# Mutating a minibinder against a bS18 acetyltransferase

The target is [Ribosomal protein bS18]-alanine N-acetyltransferase from Acidobacteriota.

Target sequence: MLIRAARSEDIPAMQAIEKHAATAAHWTDSDYLKIFESPELQTDWRRIALVIEEDKLQGFLVAQTVGGEWEIENVAIAADARRRGLGTRLVGELLDMARAQGASAVFLEVRESNRAARALYEKWAFVESGRRRQYYREPEEDAVVFKFTFAS

Starting binder sequence: SKLKNLSEEERNKIRNKFRDLLRDARTEKKKFKKFVEENPELVEEFLFYDPGFTPIDRIRFEKLMEKYFQ

Predicted structure:
């Protein structure tokens, strides 16, 4: 089992995983292409994309970091690879990267109804820190904002 | 602007549009500038007093302001 940086060639497999993933946000083709675009701003506003693989790609995580702040944007695990703790491992790797770079916290938002995603983050001691009413579309739904705070 | 007379539904639509504009370093210049120029009081309210906005949103805003208003 290997966690590595995603490559643009991974996009078709990432999209296939997202289609059936319980935790995933629903992303457009454009959202996936933007993962690998060069930023127009300073280098401290960038995306980080990780994949977890064995024989095949089995999950991914996408995050942003901006000026020392971090946000997880999407986590998806293949339907046939669930209940093996792969999402927990991906989130853990992202948190280790953020800590190593001096972050004080990591944020994210999920659909209120997405119990799988919320359970994943609550396992890592993320706590609800806010809400964005009627933020999501199709269907319309609140976003719950979660925060993980590093000690020290 | 007529921000004080906005319904909660209208305020929420503006709030969510702002969050979407901030999410990406490549957000369109024209859309970002128009939003900020039309909603100066709401921008301040959202960034500093709305619990749905986070410190990363404030930094995103600062960087886009530097990029597009300089």
């Amino acid at each position: 089992m290997l966690i590595r940086a995603a490559r643009s060639e991974d996009i078709p497999a990432m999209q296939a995983i997202e289609k059936h993933a319980a935790t995933a946000a629903h992303w457009t083709d454009s959202d996936y292409l933007k993962i690998f675009e060069s930023p127009e701003l300073q280098t401290d506003w960038r995306r980080i994309a990780l994949v977890i693989e064995e024989d095949k790609l089995q999950g991914f995580l996408v995050a942003q970091t901006v000026g020392g702040e971090w946000e997880i944007e999407n986590v998806a695990i293949a339907a046939d690879a669930r209940r093996r703790g792969l999402g927990t491992r991906l989130v853990g790797e992202l948190l280790d990267m953020a800590r190593a770079q001096g972050a004080s916290a990591v944020f994210l938002e999920v659909r209120e109804s997405n119990r799988a995603a919320r359970a994943l983050y609550e396992k890592w001691a993320f706590v609800e820190s806010g809400r964005r009413r009627q933020y999501y579309r199709e269907p319309e739904e609140d976003a719950v904002v979660f925060k993980f705070t590093f000690a020290s | 602007s007529k921000l004080k007379n906005l319904s909660e539904e209208e305020r929420n639509k503006i709030r969510n549009k702002f969050r979407d504009l901030l999410r990406d370093a490549r957000t369109e210049k024209k859309k970002f500038k128009k939003f900020v120029e039309e909603n100066p009081e709401l921008v301040e309210e959202f960034l500093f007093y709305d619990p749905g906005f986070t410190p990363i949103d404030r930094i995103r805003f600062e960087k886009l302001m530097e990029k597009y208003f300089q």

Every structure and every effect on binding described here is computed rather than measured.

## 1. Mutant A25R, P55A

One would expect the A25R, P55A mutant to bind far more weakly than the reference, meaning the best design so far, here the starting binder. The binder's loop residue Ala25 rests on target Leu41 and Trp45, and Pro55, in its fourth helix, on target Glu69 and Phe107. The mutant has no reliable placement, and either mutation could be responsible. Both are dropped.

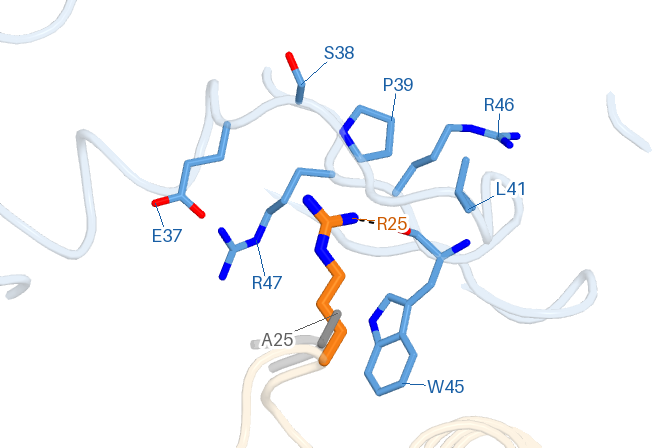
A25R near target Leu41 and Trp45, with the old side chain gray, the new one orange and target residues blue. Only one of the repeated predictions is pictured each time, with dashes for its possible hydrogen bonds; some don't hold up in repeat predictions, and the text doesn't count them.

## 2. Mutant R19E

The R19E mutant, set against the reference, is predicted to be a much weaker binder. In the binder's first helix, Arg19 forms salt bridges with target Glu71 and Glu109 and lies against Arg132 and Tyr135. No dependable complex emerges with glutamate, plausibly because the target's nearby acids repel it. Arg19 stays.

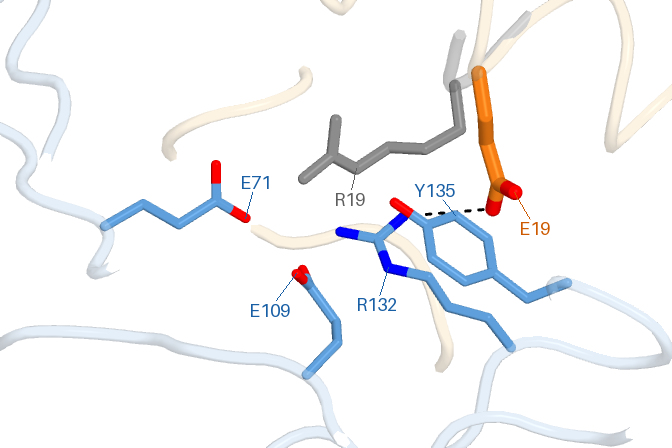
R19E among target Glu71, Glu109, Arg132 and Tyr135.

## 3. Mutant L22V, I56T, K63R

With L22V, I56T and K63R, the modelled grip is far worse. Binder Leu22 only grazes target Trp45, Ile56 sits against Val66, Glu69 and Trp70, and Lys63 pairs with Asp44. A small, polar threonine may cover the patch under Ile56 poorly, but the mutant's position is uncertain and no mutation is isolated. None is kept.

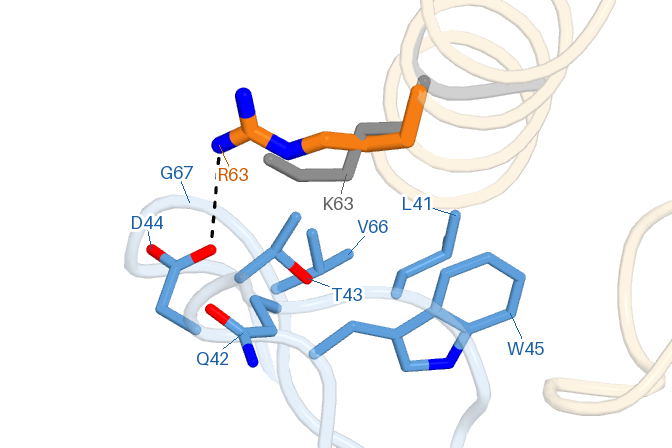
K63R beside target Asp44, Trp45 and Val66.

## 4. Mutant A25V, G52F, I59H

According to the prediction, A25V, G52F and I59H make the binder much worse at holding the target. Binder Gly52, in a loop, hydrogen-bonds through its backbone to target Arg132, while Ile59 covers target Val66, Gly67 and Glu69. Phenylalanine might crowd that loop, though without a trustworthy complex the other mutations remain suspects. All are discarded.

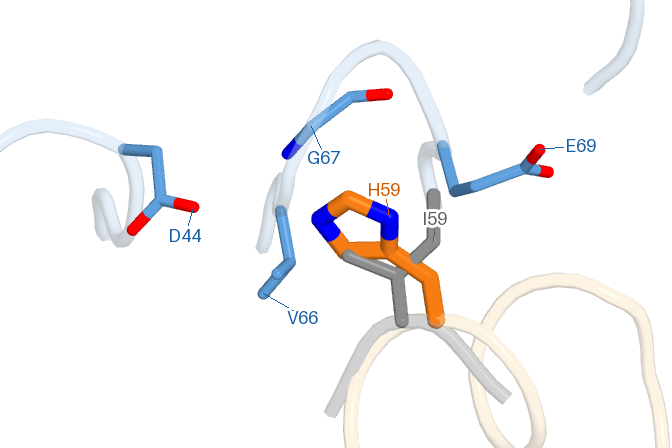
I59H near target Val66, Gly67 and Glu69.

## 5. Mutant N12Q, G52D

One would expect the N12Q, G52D mutant to bind far less tightly than the reference, which stands. Asn12, in the binder's first helix, hydrogen-bonds to the backbone of target Arg133. Glutamine could overreach, or the loop could need glycine's flexibility at 52. The mutant docks too uncertainly to tell.

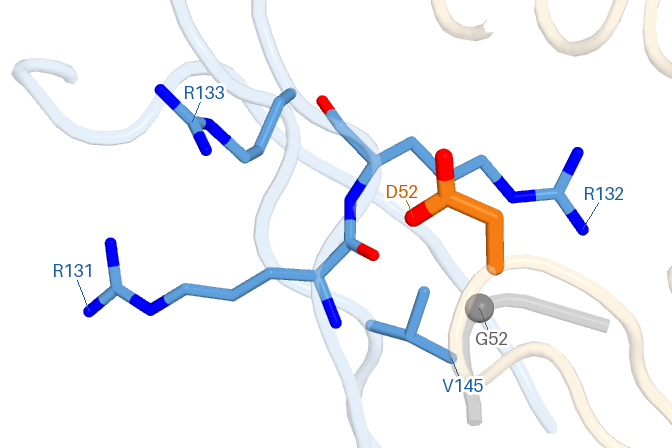
G52D near target Arg131, Arg132 and Arg133, with the mutant laid onto the earlier design's pose.

## 6. Mutant K63A, E66K

The K63A, E66K mutant is predicted to be about equivalent to the reference. In the binder's fourth helix, Ala63 still touches target Trp45 but gives up lysine's contact with Val66 and salt bridge with Asp44. Binder position 66 makes no lasting contact either way. The bridge therefore looks dispensable, but neither mutation is adopted.

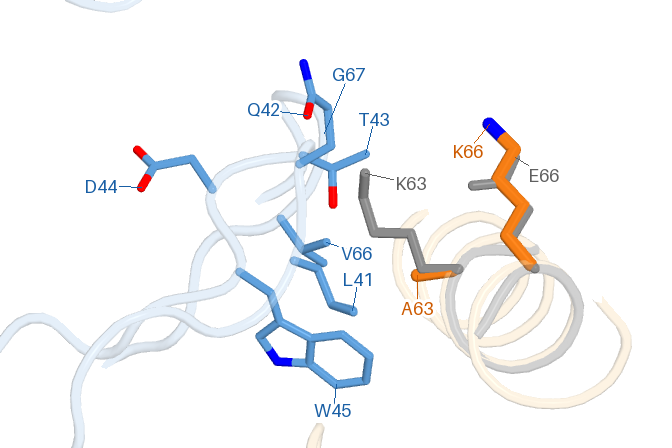
K63A and E66K, with target Asp44, Trp45 and Val66.

## 7. Mutant P55F

With P55F, the binder's predicted grip is much worse. Binder Pro55 fits against target Glu69 and Phe107, whereas the mutant finds no convincing position. Proline's compact ring may suit this spot while also shaping the start of the helix. It is retained.

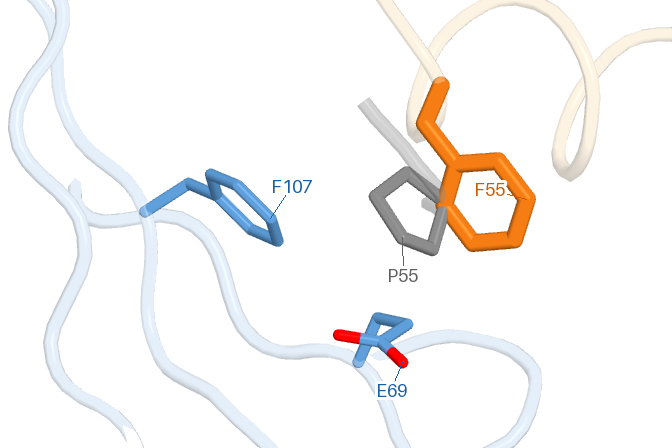
P55F beside target Glu69 and Phe107.

## 8. Mutant N16Y, D57Y

According to the prediction, N16Y and D57Y leave the binder far worse at holding on. Binder Asn16 hydrogen-bonds to the backbone of target Arg133 and Gln134, and binder Asp57 forms a salt bridge with Arg132. Bulky tyrosines probably cannot reproduce these short polar links, though no reliable complex shows which matters more. Both mutations are dropped.

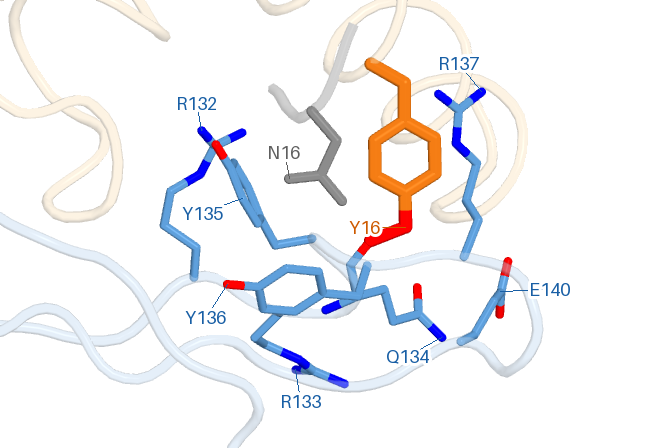
N16Y near target Arg133, Gln134 and Tyr135.

## 9. Mutant T54V

One would expect the T54V mutant to bind more weakly than the reference. The binder's loop residue Thr54 leans on target Phe107. Valine is similar in shape, yet the mutant cannot be placed with confidence. The contacts do not explain this, although threonine's hydroxyl might cap the following helix. Thr54 stays.

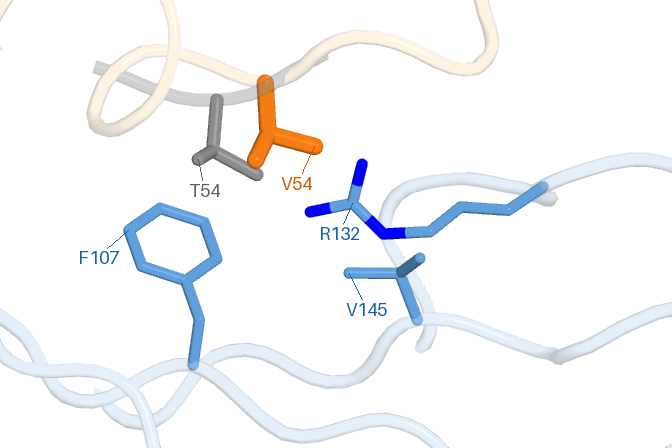
T54V near target Phe107, Arg132 and Val145.

## 10. Mutant N16L, R19E, R26K

The N16L, R19E, R26K mutant is predicted to be a far weaker binder, and is discarded. Leucine lacks the hydrogen-bonding side chain of binder Asn16, and lysine may alter the salt bridges from binder Arg26 to target Glu37 and Glu40. No credible complex appears, but R19E alone does as much, so the other mutations cannot be judged.

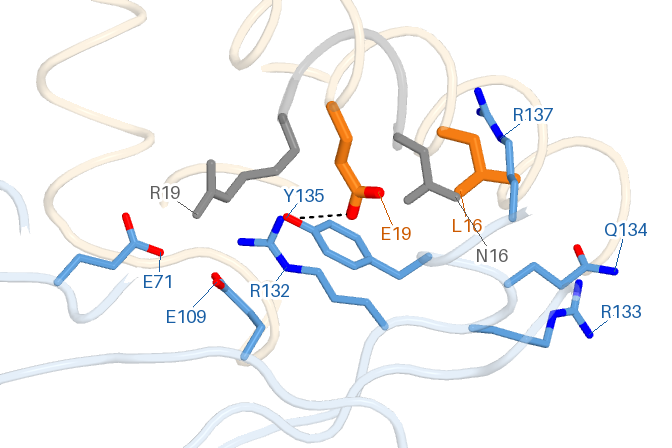
R19E and N16L near target Glu71, Glu109, Arg133 and Gln134.

## 11. Mutant I56M

With I56M, the binder is predicted to grip the target better. Met56, in the fourth helix, keeps isoleucine's contacts with target Val66, Glu69 and Trp70 and also reaches Gln64, Thr65 and Glu71. Its longer, flexible chain seems to fill this surface of the target's strands more fully. Elsewhere, binder Asp24 gains a salt bridge with target Arg47. This mutant becomes the reference.

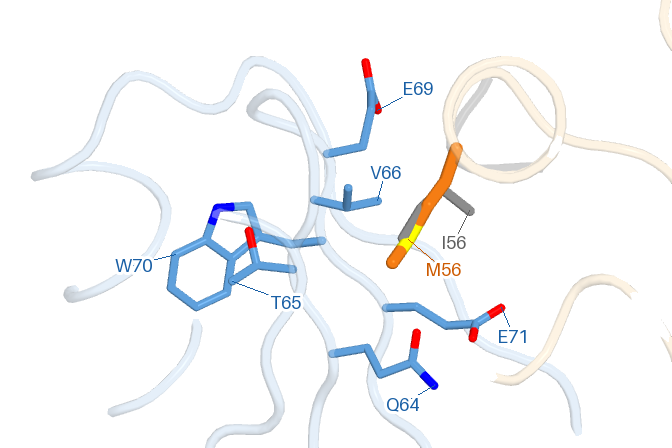
I56M over target Gln64, Thr65, Val66, Glu69, Trp70 and Glu71.

## 12. Mutant R26N

According to the prediction, R26N makes the binder no better or worse at holding the target. In the binder's loop, Arg26 forms a salt bridge with target Glu37 and a hydrogen bond to the Ser38 backbone. Asn26 simply hydrogen-bonds to Glu37, which apparently suffices. The reference is unchanged.

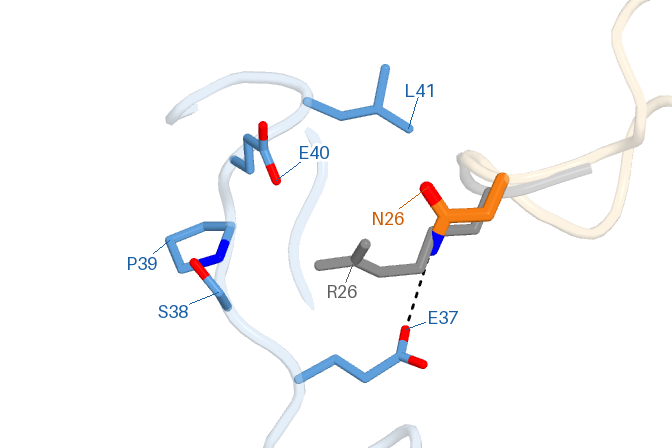
R26N beside target Glu37, Ser38 and Glu40.

## 13. Mutant R19Y, R23K

One would expect the R19Y, R23K mutant to bind more tightly than the reference. Binder Tyr19 loses the salt bridges to target Glu71 and Glu109 but still lies against Arg132 and Tyr135, and no longer puts a positive charge beside Arg132. Binder Lys23 preserves arginine's bridge to Glu109, though not its hydrogen bond to Tyr135. Relief of repulsion may help, but neither mutation is tested alone. Both enter the reference.

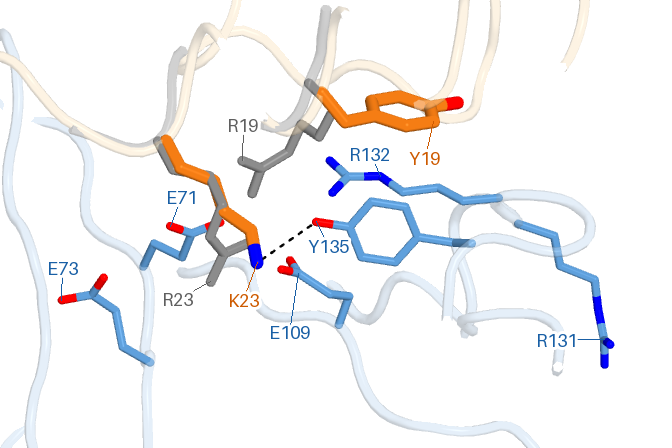
R23K and R19Y near target Glu71, Glu109, Arg132 and Tyr135.

## 14. Mutant M56F

The M56F mutant, set against the new reference, is a weaker binder in the prediction. Binder Phe56 gains target Gln64 and Thr65 but loses Phe107, and binder Arg60 loses its hydrogen bond to Gln64. The rigid ring may fit awkwardly with its present neighbors. Met56 stays.

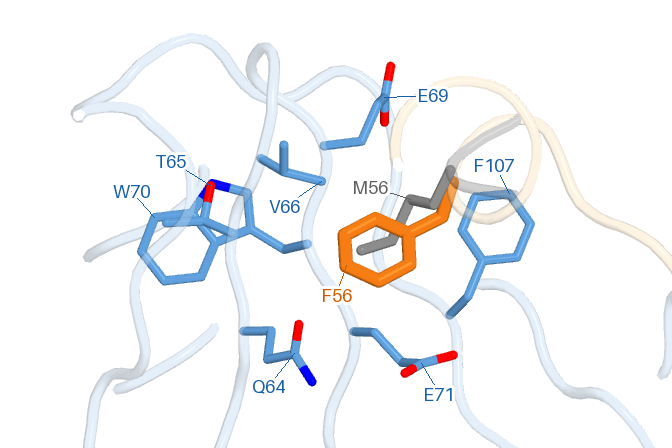
M56F among target Gln64, Thr65, Val66 and Phe107.

## 15. Mutant A25P, M56F

With A25P and M56F, the modelled grip is worse. Binder Pro25 touches target Trp45 just as alanine does, and Phe56 again trades target Phe107 for Gln64 and Thr65. Binder Arg60 slips off target Val66. M56F alone could account for the decline, and neither mutation is kept.

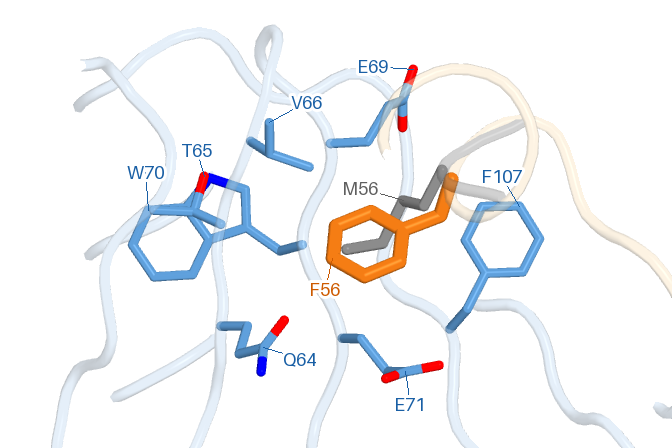
M56F near target Gln64, Thr65, Trp70 and Phe107.

## 16. Mutant N12R, K23T

According to the prediction, N12R and K23T make the binder worse at holding the target. Binder Arg12 gains a salt bridge with target Glu140, but approaches the like-charged Arg137 and loses the hydrogen bond to the Arg133 backbone, as does binder Asn16. Binder Thr23 gives up the bridge to target Glu109. Either mutation could be costly, and both are dropped.

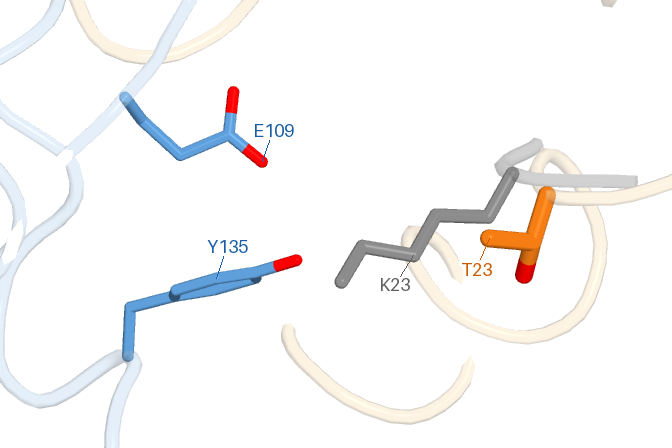
K23T near target Glu109 and Tyr135.

## 17. Mutant L22F, D57E, K63I

One would expect the L22F, D57E, K63I mutant to bind less tightly, so the reference stands. Binder Phe22 loses leucine's faint touch on target Trp45, while Glu57 keeps the bridge to target Arg132. Binder Ile63 touches target Gln42 and Trp45 but leaves Asp44 and Val66. Since Ala63 tolerates those same losses in mutant 6, the contacts give no clear cause.

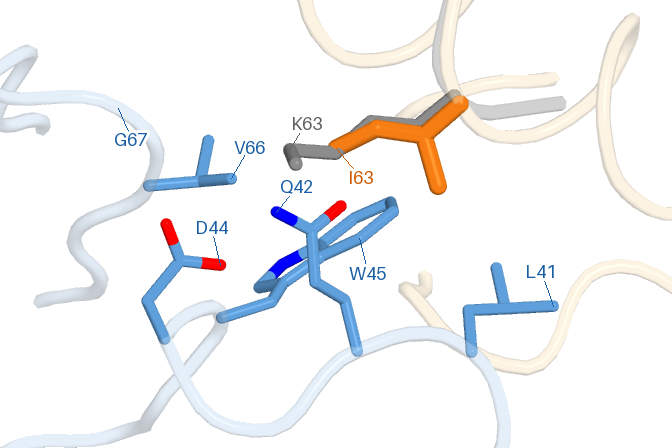
K63I near target Gln42, Asp44, Trp45 and Val66.

## 18. Mutant R26N

The R26N mutant, now on the Tyr19, Lys23 background, is predicted to be about equivalent to the reference. Binder Asn26 again replaces a salt bridge to target Glu37 with a hydrogen bond, suggesting that a polar partner is enough here. Arg26 stays.

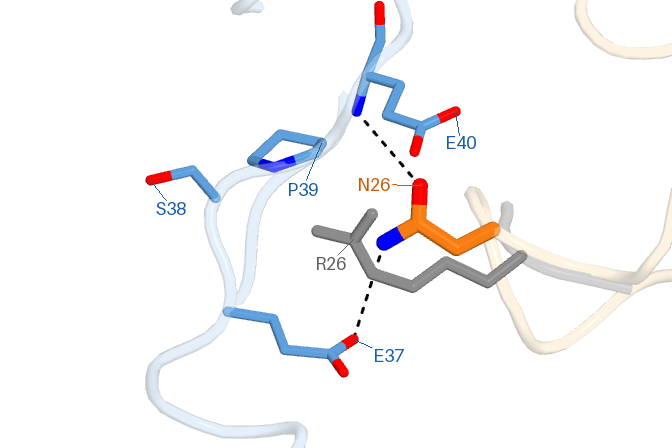
R26N near target Glu37, Pro39 and Glu40.

## 19. Mutant A25Y, M56F, R60L

With A25Y, M56F and R60L, the binder is predicted to grip better. Binder Tyr25 extends beyond target Trp45 to Glu40 and Thr43, and its loop neighbors Asp24 and Arg26 also settle onto Trp45. Binder Leu60 merely brushes Trp45 and Val66, giving up arginine's links to target Gln64 and Glu71. Binder Phe56 makes the same contacts as in the weaker mutants 14 and 15.

The gain thus seems to depend on the accompanying mutations. Tyrosine may supply useful packing, or leucine may accommodate the ring at 56, but these effects are not separated. All are kept.

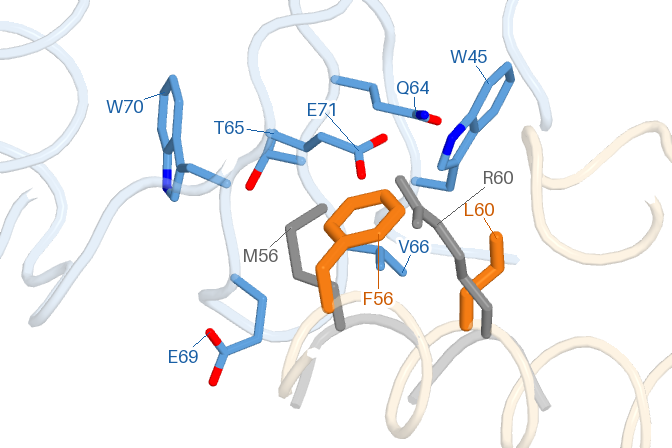
M56F and R60L near target Trp45, Gln64, Val66 and Glu71.

## What this target wants from a binder

Mutant 19 is the best design overall, carrying R19Y, R23K, A25Y, I56F and R60L relative to the start. It is predicted to bind far better than the starting binder, with a confidently modelled interface.

Final binder sequence: SKLKNLSEEERNKIRNKFYDLLKDYRTEKKKFKKFVEENPELVEEFLFYDPGFTPFDRILFEKLMEKYFQ

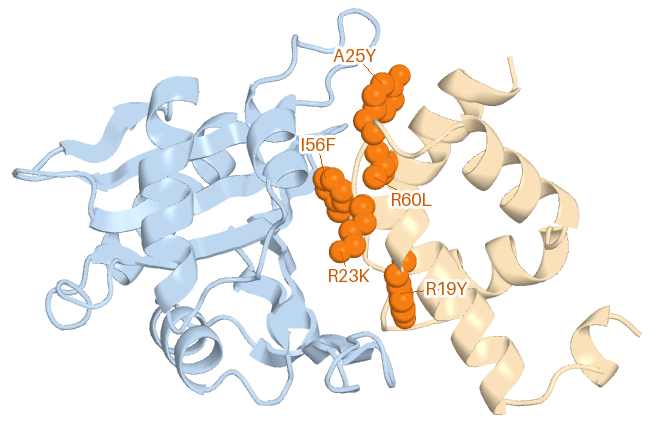
The whole final complex, with the target pale blue, the binder pale orange and side chains that differ from the start as orange spheres.

The predictions favor a large nonpolar side chain at binder position 56, covering the target's strands around Val66 and Trp70. Methionine helps on its own, whereas phenylalanine is favored only alongside Tyr25, which lies on target Trp45, and Leu60. At binder position 19, tyrosine against target Arg132 and Tyr135 is favored in company with Lys23.

The predictions also favor keeping binder Thr54 and Pro55 against target Phe107. Binder Asn12, Asn16, Gly52 and Asp57 hold the target's Arg132 to Gln134 stretch and look worth preserving, although they are only mutated in combinations. The charges at binder positions 26 and 63 appear optional.

The clearest things to avoid in the binder are glutamate at 19, valine at 54, phenylalanine at 55, and phenylalanine at 56 without its accompanying mutations.